# Designing a minibinder for cytochrome c oxidase subunit 5A

How can a small protein cover a patch of nonpolar side chains when charged groups lie right beside it? Burying hydrocarbon releases water favorably, but burying a charge without a partner is costly. This site on the target, chordate mitochondrial cytochrome c oxidase subunit 5A, poses that problem: its helices mix alanine, valine and isoleucine with arginine and lysine, and the adjoining loops add acids and amides.

Target sequence: MNLYHEDSVPEPIIVQAALYACRRINNLPLAMRVLEMVKTKCDDRQDIYDYIVQELKPTLDDLGLKTVEEYGLEQVLD

Starting 90-residue binder: SKYEKQLAKFIKDFIDLVFDQIKEKVKKKSSKKSKKLEKKLKKLKKKFDKAFDNFKKTGDPDSLIDVQAKFDDILTFLGDNPDAQELLNN

The structures and all effects on binding described here are computed predictions, not measurements.

Each variant is made from the reference, the best design so far, and compared with it. Substitutions are always in the binder, and they carry forward only when a variant becomes the reference.

## Helix 1 and the target's nonpolar face

What does Y3Q+Q6A, near the beginning of binder helix 1, do to the starting design?

It gives a far poorer predicted binder. The ring of binder Y3 rests against target I14, whereas Q3 only grazes target E11. Binder Q6 brushes target V9, P10, E11 and I14, and A6 keeps no lasting contact. Lost cover over I14 is a plausible cause, although the two substitutions cannot be separated.

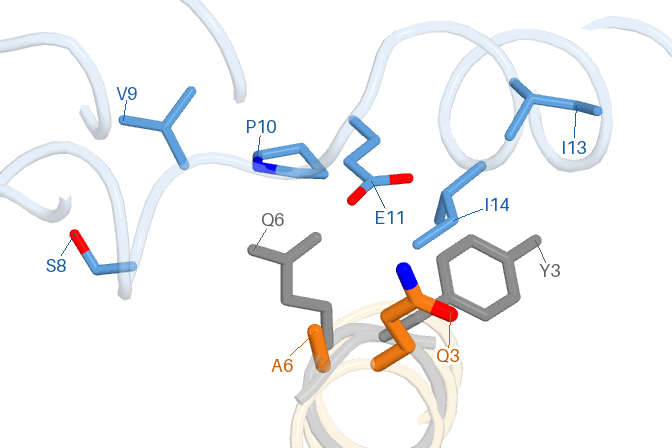
Y3Q+Q6A, with old side chains in gray, new ones in orange, and target S8, V9, P10, E11, I13 and I14 in blue. Only one of the repeated predictions is pictured each time, with dashes for its possible hydrogen bonds; the text goes by what most predictions agree on, which may be fewer bonds.

How does F14Y+G79I, in helices 1 and 3, compare?

This variant is a much poorer predicted binder. Like F14, binder Y14 lies among target A18, A21, C22, L30 and V34, and it adds a hydrogen bond to the C22 backbone. Binder I79 leans on target R24 and I25, which glycine hardly reaches, but binder T76 loses its hydrogen bond to R24. The new contacts may not repay burying a hydroxyl or disturbing the arginine.

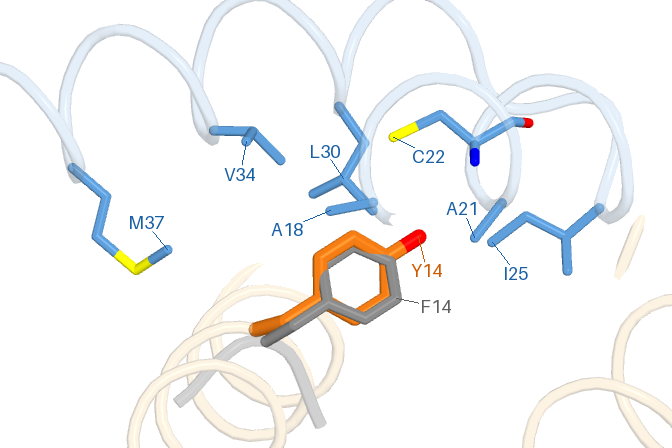
F14Y among target A18, A21, C22, L30 and V34.

What follows from Y3G+L17W, both in helix 1?

The result is a far poorer predicted binder. In the reference, binder Y3 covers target I14, and binder L17 fits against target L30, R33 and V34. The variant cannot be placed reliably, so a missing ring and an oversized one are only possible explanations.

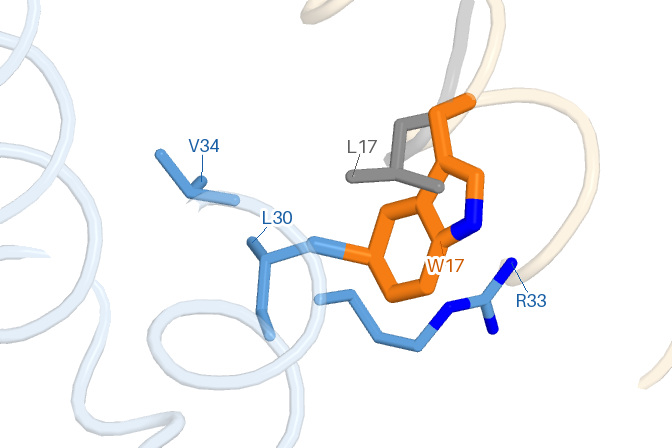
L17W beside target L30, R33 and V34.

And if position 17 takes histidine, in Q6A+L17H?

This too is a far poorer predicted binder, with no dependable docked arrangement. Binder Q6 has only light contacts to lose, which casts suspicion on putting a polar ring where leucine meets target L30 and V34.

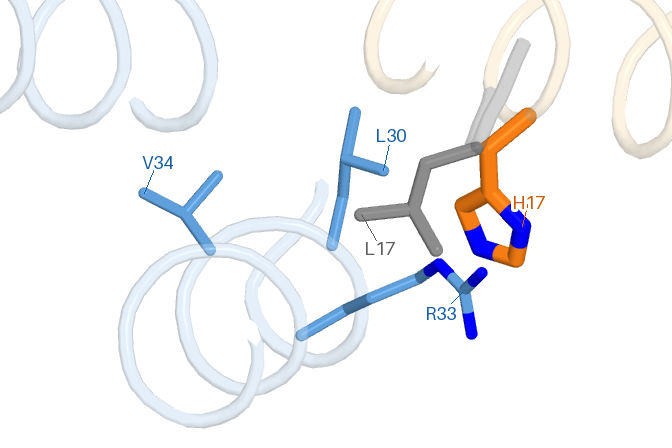
L17H beside target L30, R33 and V34.

## Helix 3 and the surface around target R24

How does K5E+G79N, in helices 1 and 3, fare?

It is a poorer predicted binder. Neither lysine nor glutamate at binder position 5 holds a contact with the target, and binder N79 skims target R24 and I25 much as glycine does. The contacts do not explain the decline.

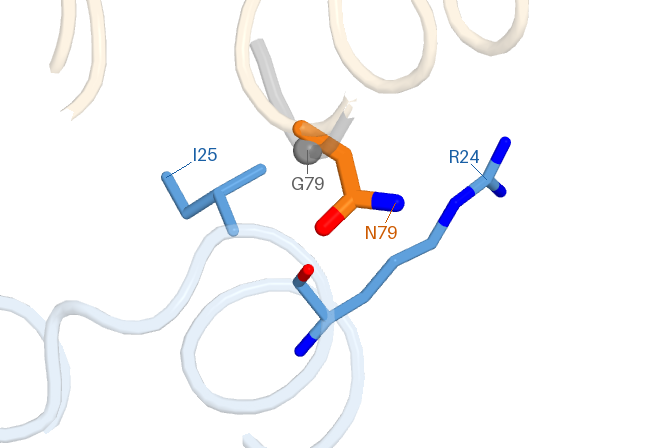
G79N near target R24 and I25.

What is the effect of L75D+L88Q, in helices 3 and 4?

A much poorer predicted binder results, and its position on the target is uncertain. In the reference, binder L75 nestles against target A21, R24 and I25, while binder L88 has a backbone hydrogen bond with target N27. Aspartate at 75 probably pays heavily for shedding water there, even near an arginine, though L88Q may contribute.

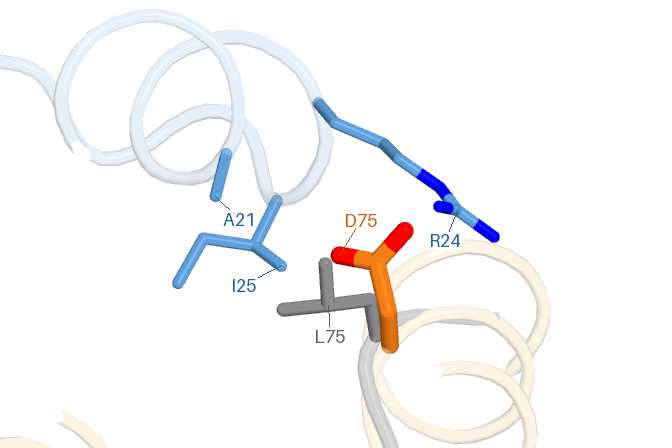
L75D, laid onto the earlier design's pose, with target A21, R24 and I25.

Where does G79Q+Q85R, in the same helices, stand?

It is about as good a predicted binder as the reference, which stays in place. Binder Q79 lies along target R24 and hydrogen-bonds to it. Binder R85 touches target I25 but lacks the hydrogen bonds that Q85 makes to target N26 and the I25 backbone. Gain and loss may cancel, or both may matter little.

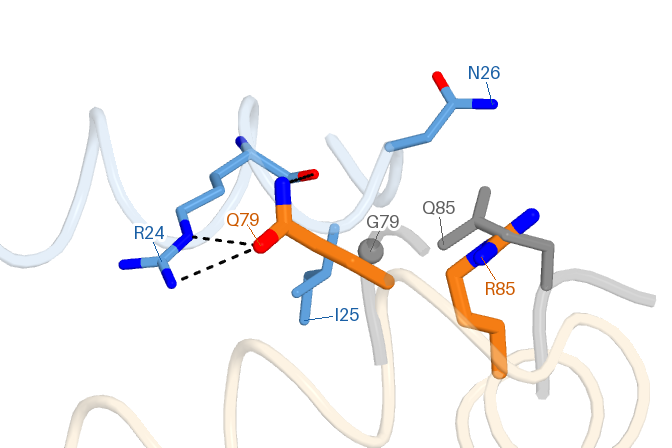
G79Q+Q85R with target R24, I25 and N26.

## Aromatic contacts and the charged rim

What happens when helix 1 aromatics are exchanged in Y3F+F10W?

The design becomes a far poorer predicted binder. Binder F3 keeps target I14 and adds I13. Binder F10 is surrounded by target P10, I14, V15, A18, M37, V38 and K41, but W10 loses V15 and K41, and binder F14 slips off A18. This suggests that the larger ring changes how the helix sits, although F10W is not tested alone.

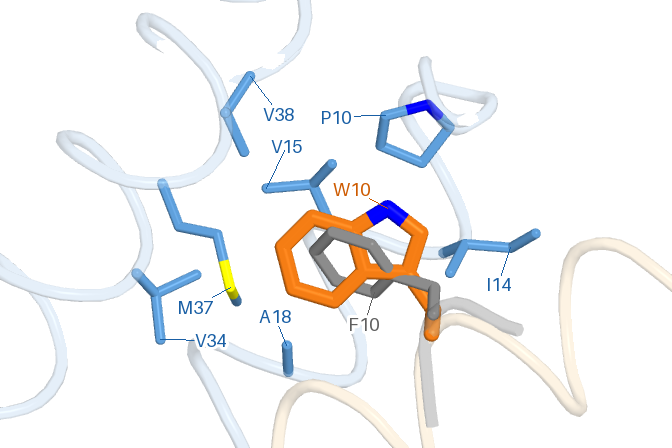
F10W among target P10, I14, V15, A18, V34, M37 and V38.

What about the arginines of K5R+Q21R, also in helix 1?

They make a poorer predicted binder. Binder position 5 again has no lasting target contact. Binder Q21 lightly meets target N27, L30 and R33, whereas R21 brings a positive charge close to R33, so repulsion is a likely cost.

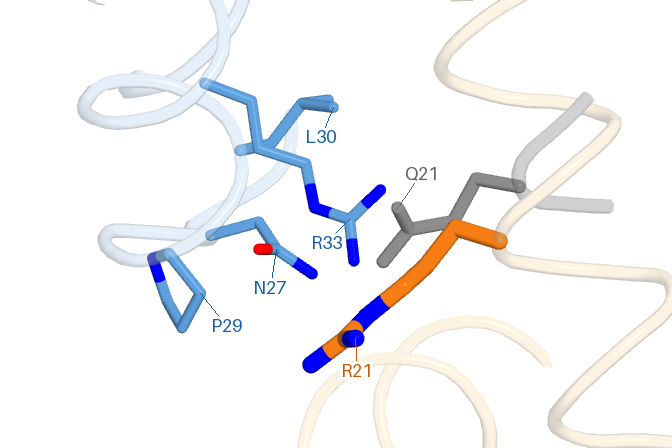
Q21R near target N27, P29, L30 and R33.

How does F71W+G79E, within helix 3, turn out?

It is a better predicted binder and becomes the reference. Binder F71 scarcely reaches target A21, while W71 settles against target A17. Binder E79 replaces glycine's faint contact with a salt bridge to target R24 and lies against that side chain. Binder Q85 and L88 lose hydrogen bonds around target I25, N26 and N27. Charge pairing, added nonpolar contact or both appear to outweigh that loss.

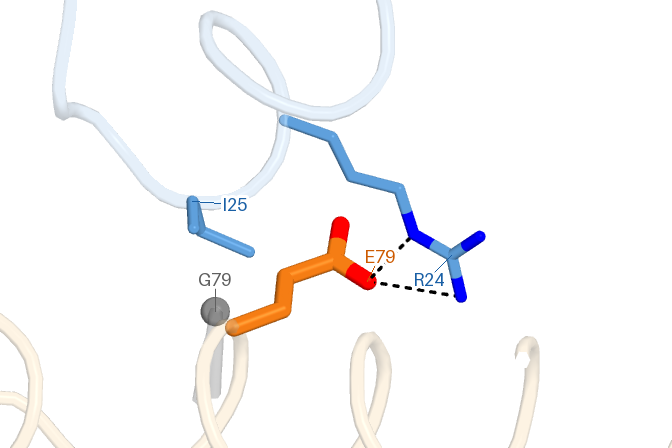
G79E with target R24 and I25.

What comes of F10H+D13G, in helix 1?

The variant is a far poorer predicted binder, without a trustworthy placement. It makes the enclosed ring at binder position 10 more polar and removes binder D13, which touches target M37 and pairs with target K41. Either loss could matter, and glycine may also loosen the helix.

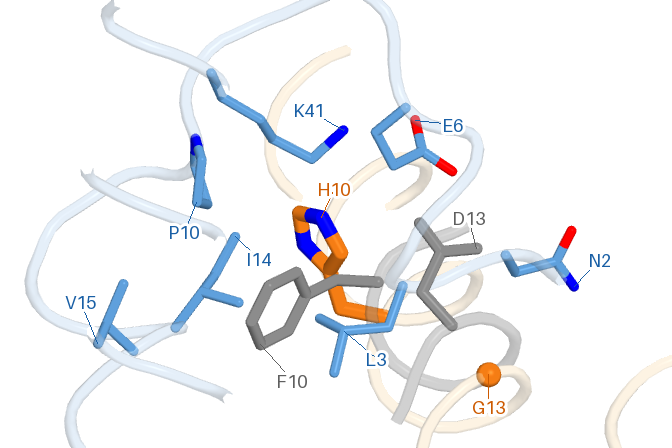
F10H+D13G with target residues including P10, I14, V15 and K41.

## Helix 1 beside target P10, E11 and I14

What does L7N+N89S, in helix 1 and the binder's tail, produce?

It yields a better predicted binder, and both substitutions carry forward. Binder L7 offers only nonpolar contact with target I14. N7 keeps that contact and hydrogen-bonds to the side chain and backbone of target E11. Binder S89 gives up the bond from N89 to the target N26 backbone and merely grazes N27. Nearby, binder Q6 engages target S8 and V9, and binder I11 meets I14 as Y3 leaves it. An amide plausibly suits this polar loop, though N7's share is not isolated.

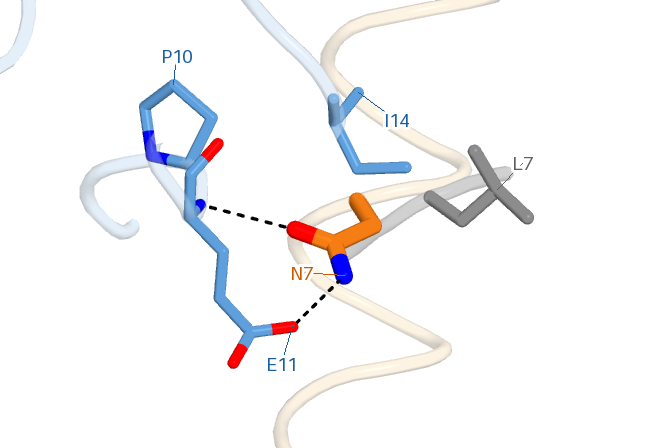
L7N beside target P10, E11 and I14.

What does F10N do on its own?

It makes a far poorer predicted binder. Binder N10 still touches target P10 and hydrogen-bonds to target K41, but the ring's contacts with target I14, V15, V34, M37 and V38 disappear. Binder Q6 and N7 also lose their bonds to the target loop's backbone. A hydrogen bond seems a poor exchange for so much buried nonpolar surface.

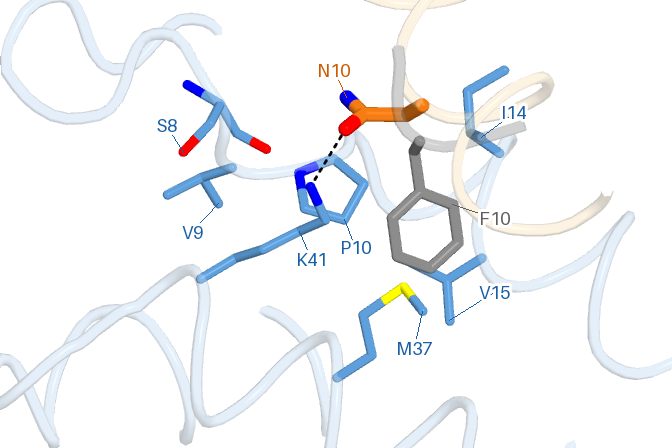
F10N with target S8, V9, P10, I14, V15, M37 and K41.

And the neighboring substitution, I11M?

This is a better predicted binder and the new reference. Binder M11 has less contact with target I14 than I11 does, so local contacts do not explain the gain. Farther away, binder W71 regains target A17, a contact lost with L7N+N89S, and binder L88 meets target I25. The flexible, unbranched methionine may let the binder settle differently.

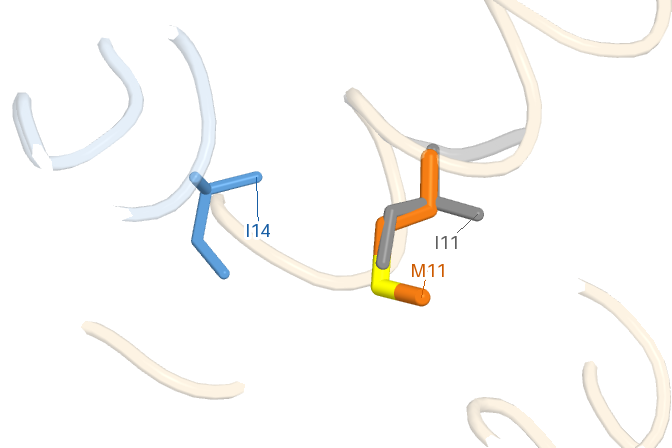
I11M beside target I14.

## The groove between the target's helices

How does N7V+F14M, in helix 1, compare with this reference?

It is a much poorer predicted binder. Binder V7 retains target I14, but its side chain cannot hydrogen-bond to target E11. Binder M14 reaches only target A18, leaving A21, C22, L30 and V34 without the ring's cover. Both losses probably count.

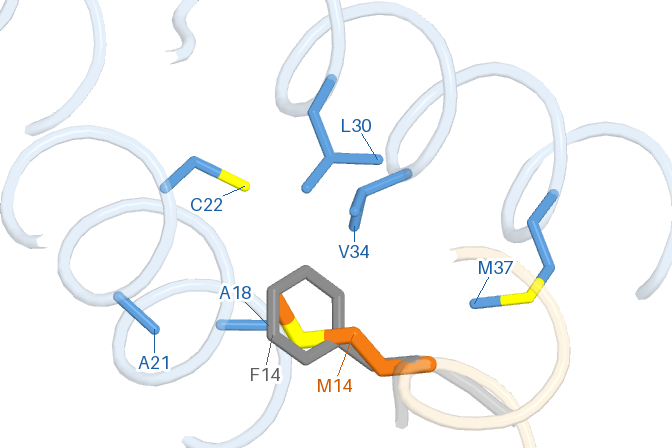
F14M among target A18, A21, C22, L30, V34 and M37.

What is the outcome of F14W+L17I, about a helical turn apart?

The pair gives a far poorer predicted binder. Binder W14 keeps most of phenylalanine's neighbors but trades target V34 for I25. Binder I17 retains target M37 while losing leucine's contacts with L30 and R33. Binder D72 and T76 also lose their polar links to target R24, suggesting that altered shapes in helix 1 disturb helix 3.

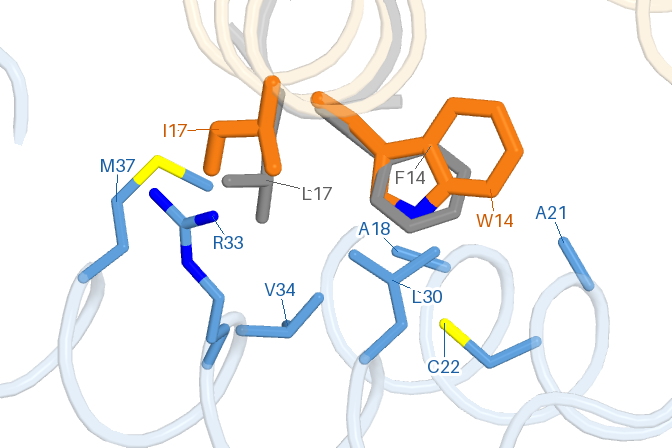
F14W+L17I with target A18, A21, C22, L30, R33, V34 and M37.

Where does F10V+Q85N, in helices 1 and 4, leave the design?

It leaves a far poorer predicted binder. Of the ring's many neighbors, binder V10 reaches only target P10 and I14, and binder N7 loses its hydrogen bonds to target E11. Binder N85 keeps glutamine's contact with target I25 and adds a bond to its backbone. Valine, though nonpolar, is probably too small for this space.

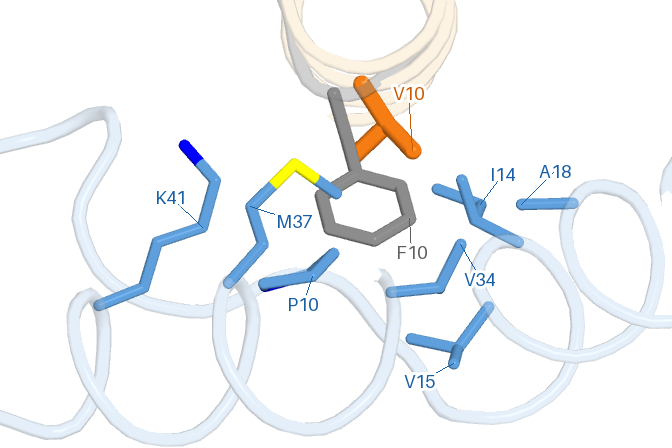
F10V with target P10, I14, V15, A18, V34, M37 and K41.

## The whole interface

The best design carries L7N+I11M+F71W+G79E+N89S. It is a far better predicted binder than the start, and its interface is modelled with confidence.

Final sequence: SKYEKQNAKFMKDFIDLVFDQIKEKVKKKSSKKSKKLEKKLKKLKKKFDKAFDNFKKTGDPDSLIDVQAKWDDILTFLEDNPDAQELLSN

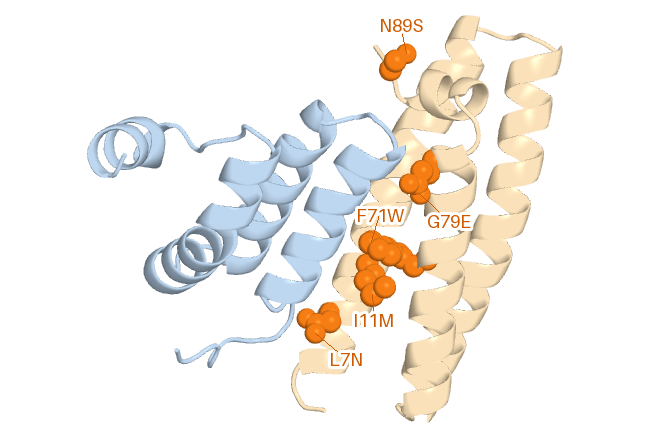
The final complex, with the target in pale blue, the binder in pale orange and side chains that differ from the start as orange spheres.

The predictions favor a closely fitted nonpolar core on binder helix 1: F10 between target I14, V15, M37 and V38, F14 against target A18, A21, C22, L30 and V34, and L17 beside target L30 and R33. Every variant that alters these binder positions is a far poorer predicted binder, although only F10N is tested alone. Binder W71, L75 and L78 extend the cover from target A17 to I25, and methionine is preferred to isoleucine at binder position 11.

Around that core, the predictions favor matched polar partners: binder N7 for target E11, binder D13 for target K41, and binder D72, T76 and E79 for target R24. With the caution that most evidence comes from paired substitutions, they argue against resizing the core phenylalanines or making them polar, removing the ring at binder position 3, burying an acid at binder position 75, and placing a positive charge beside target R33.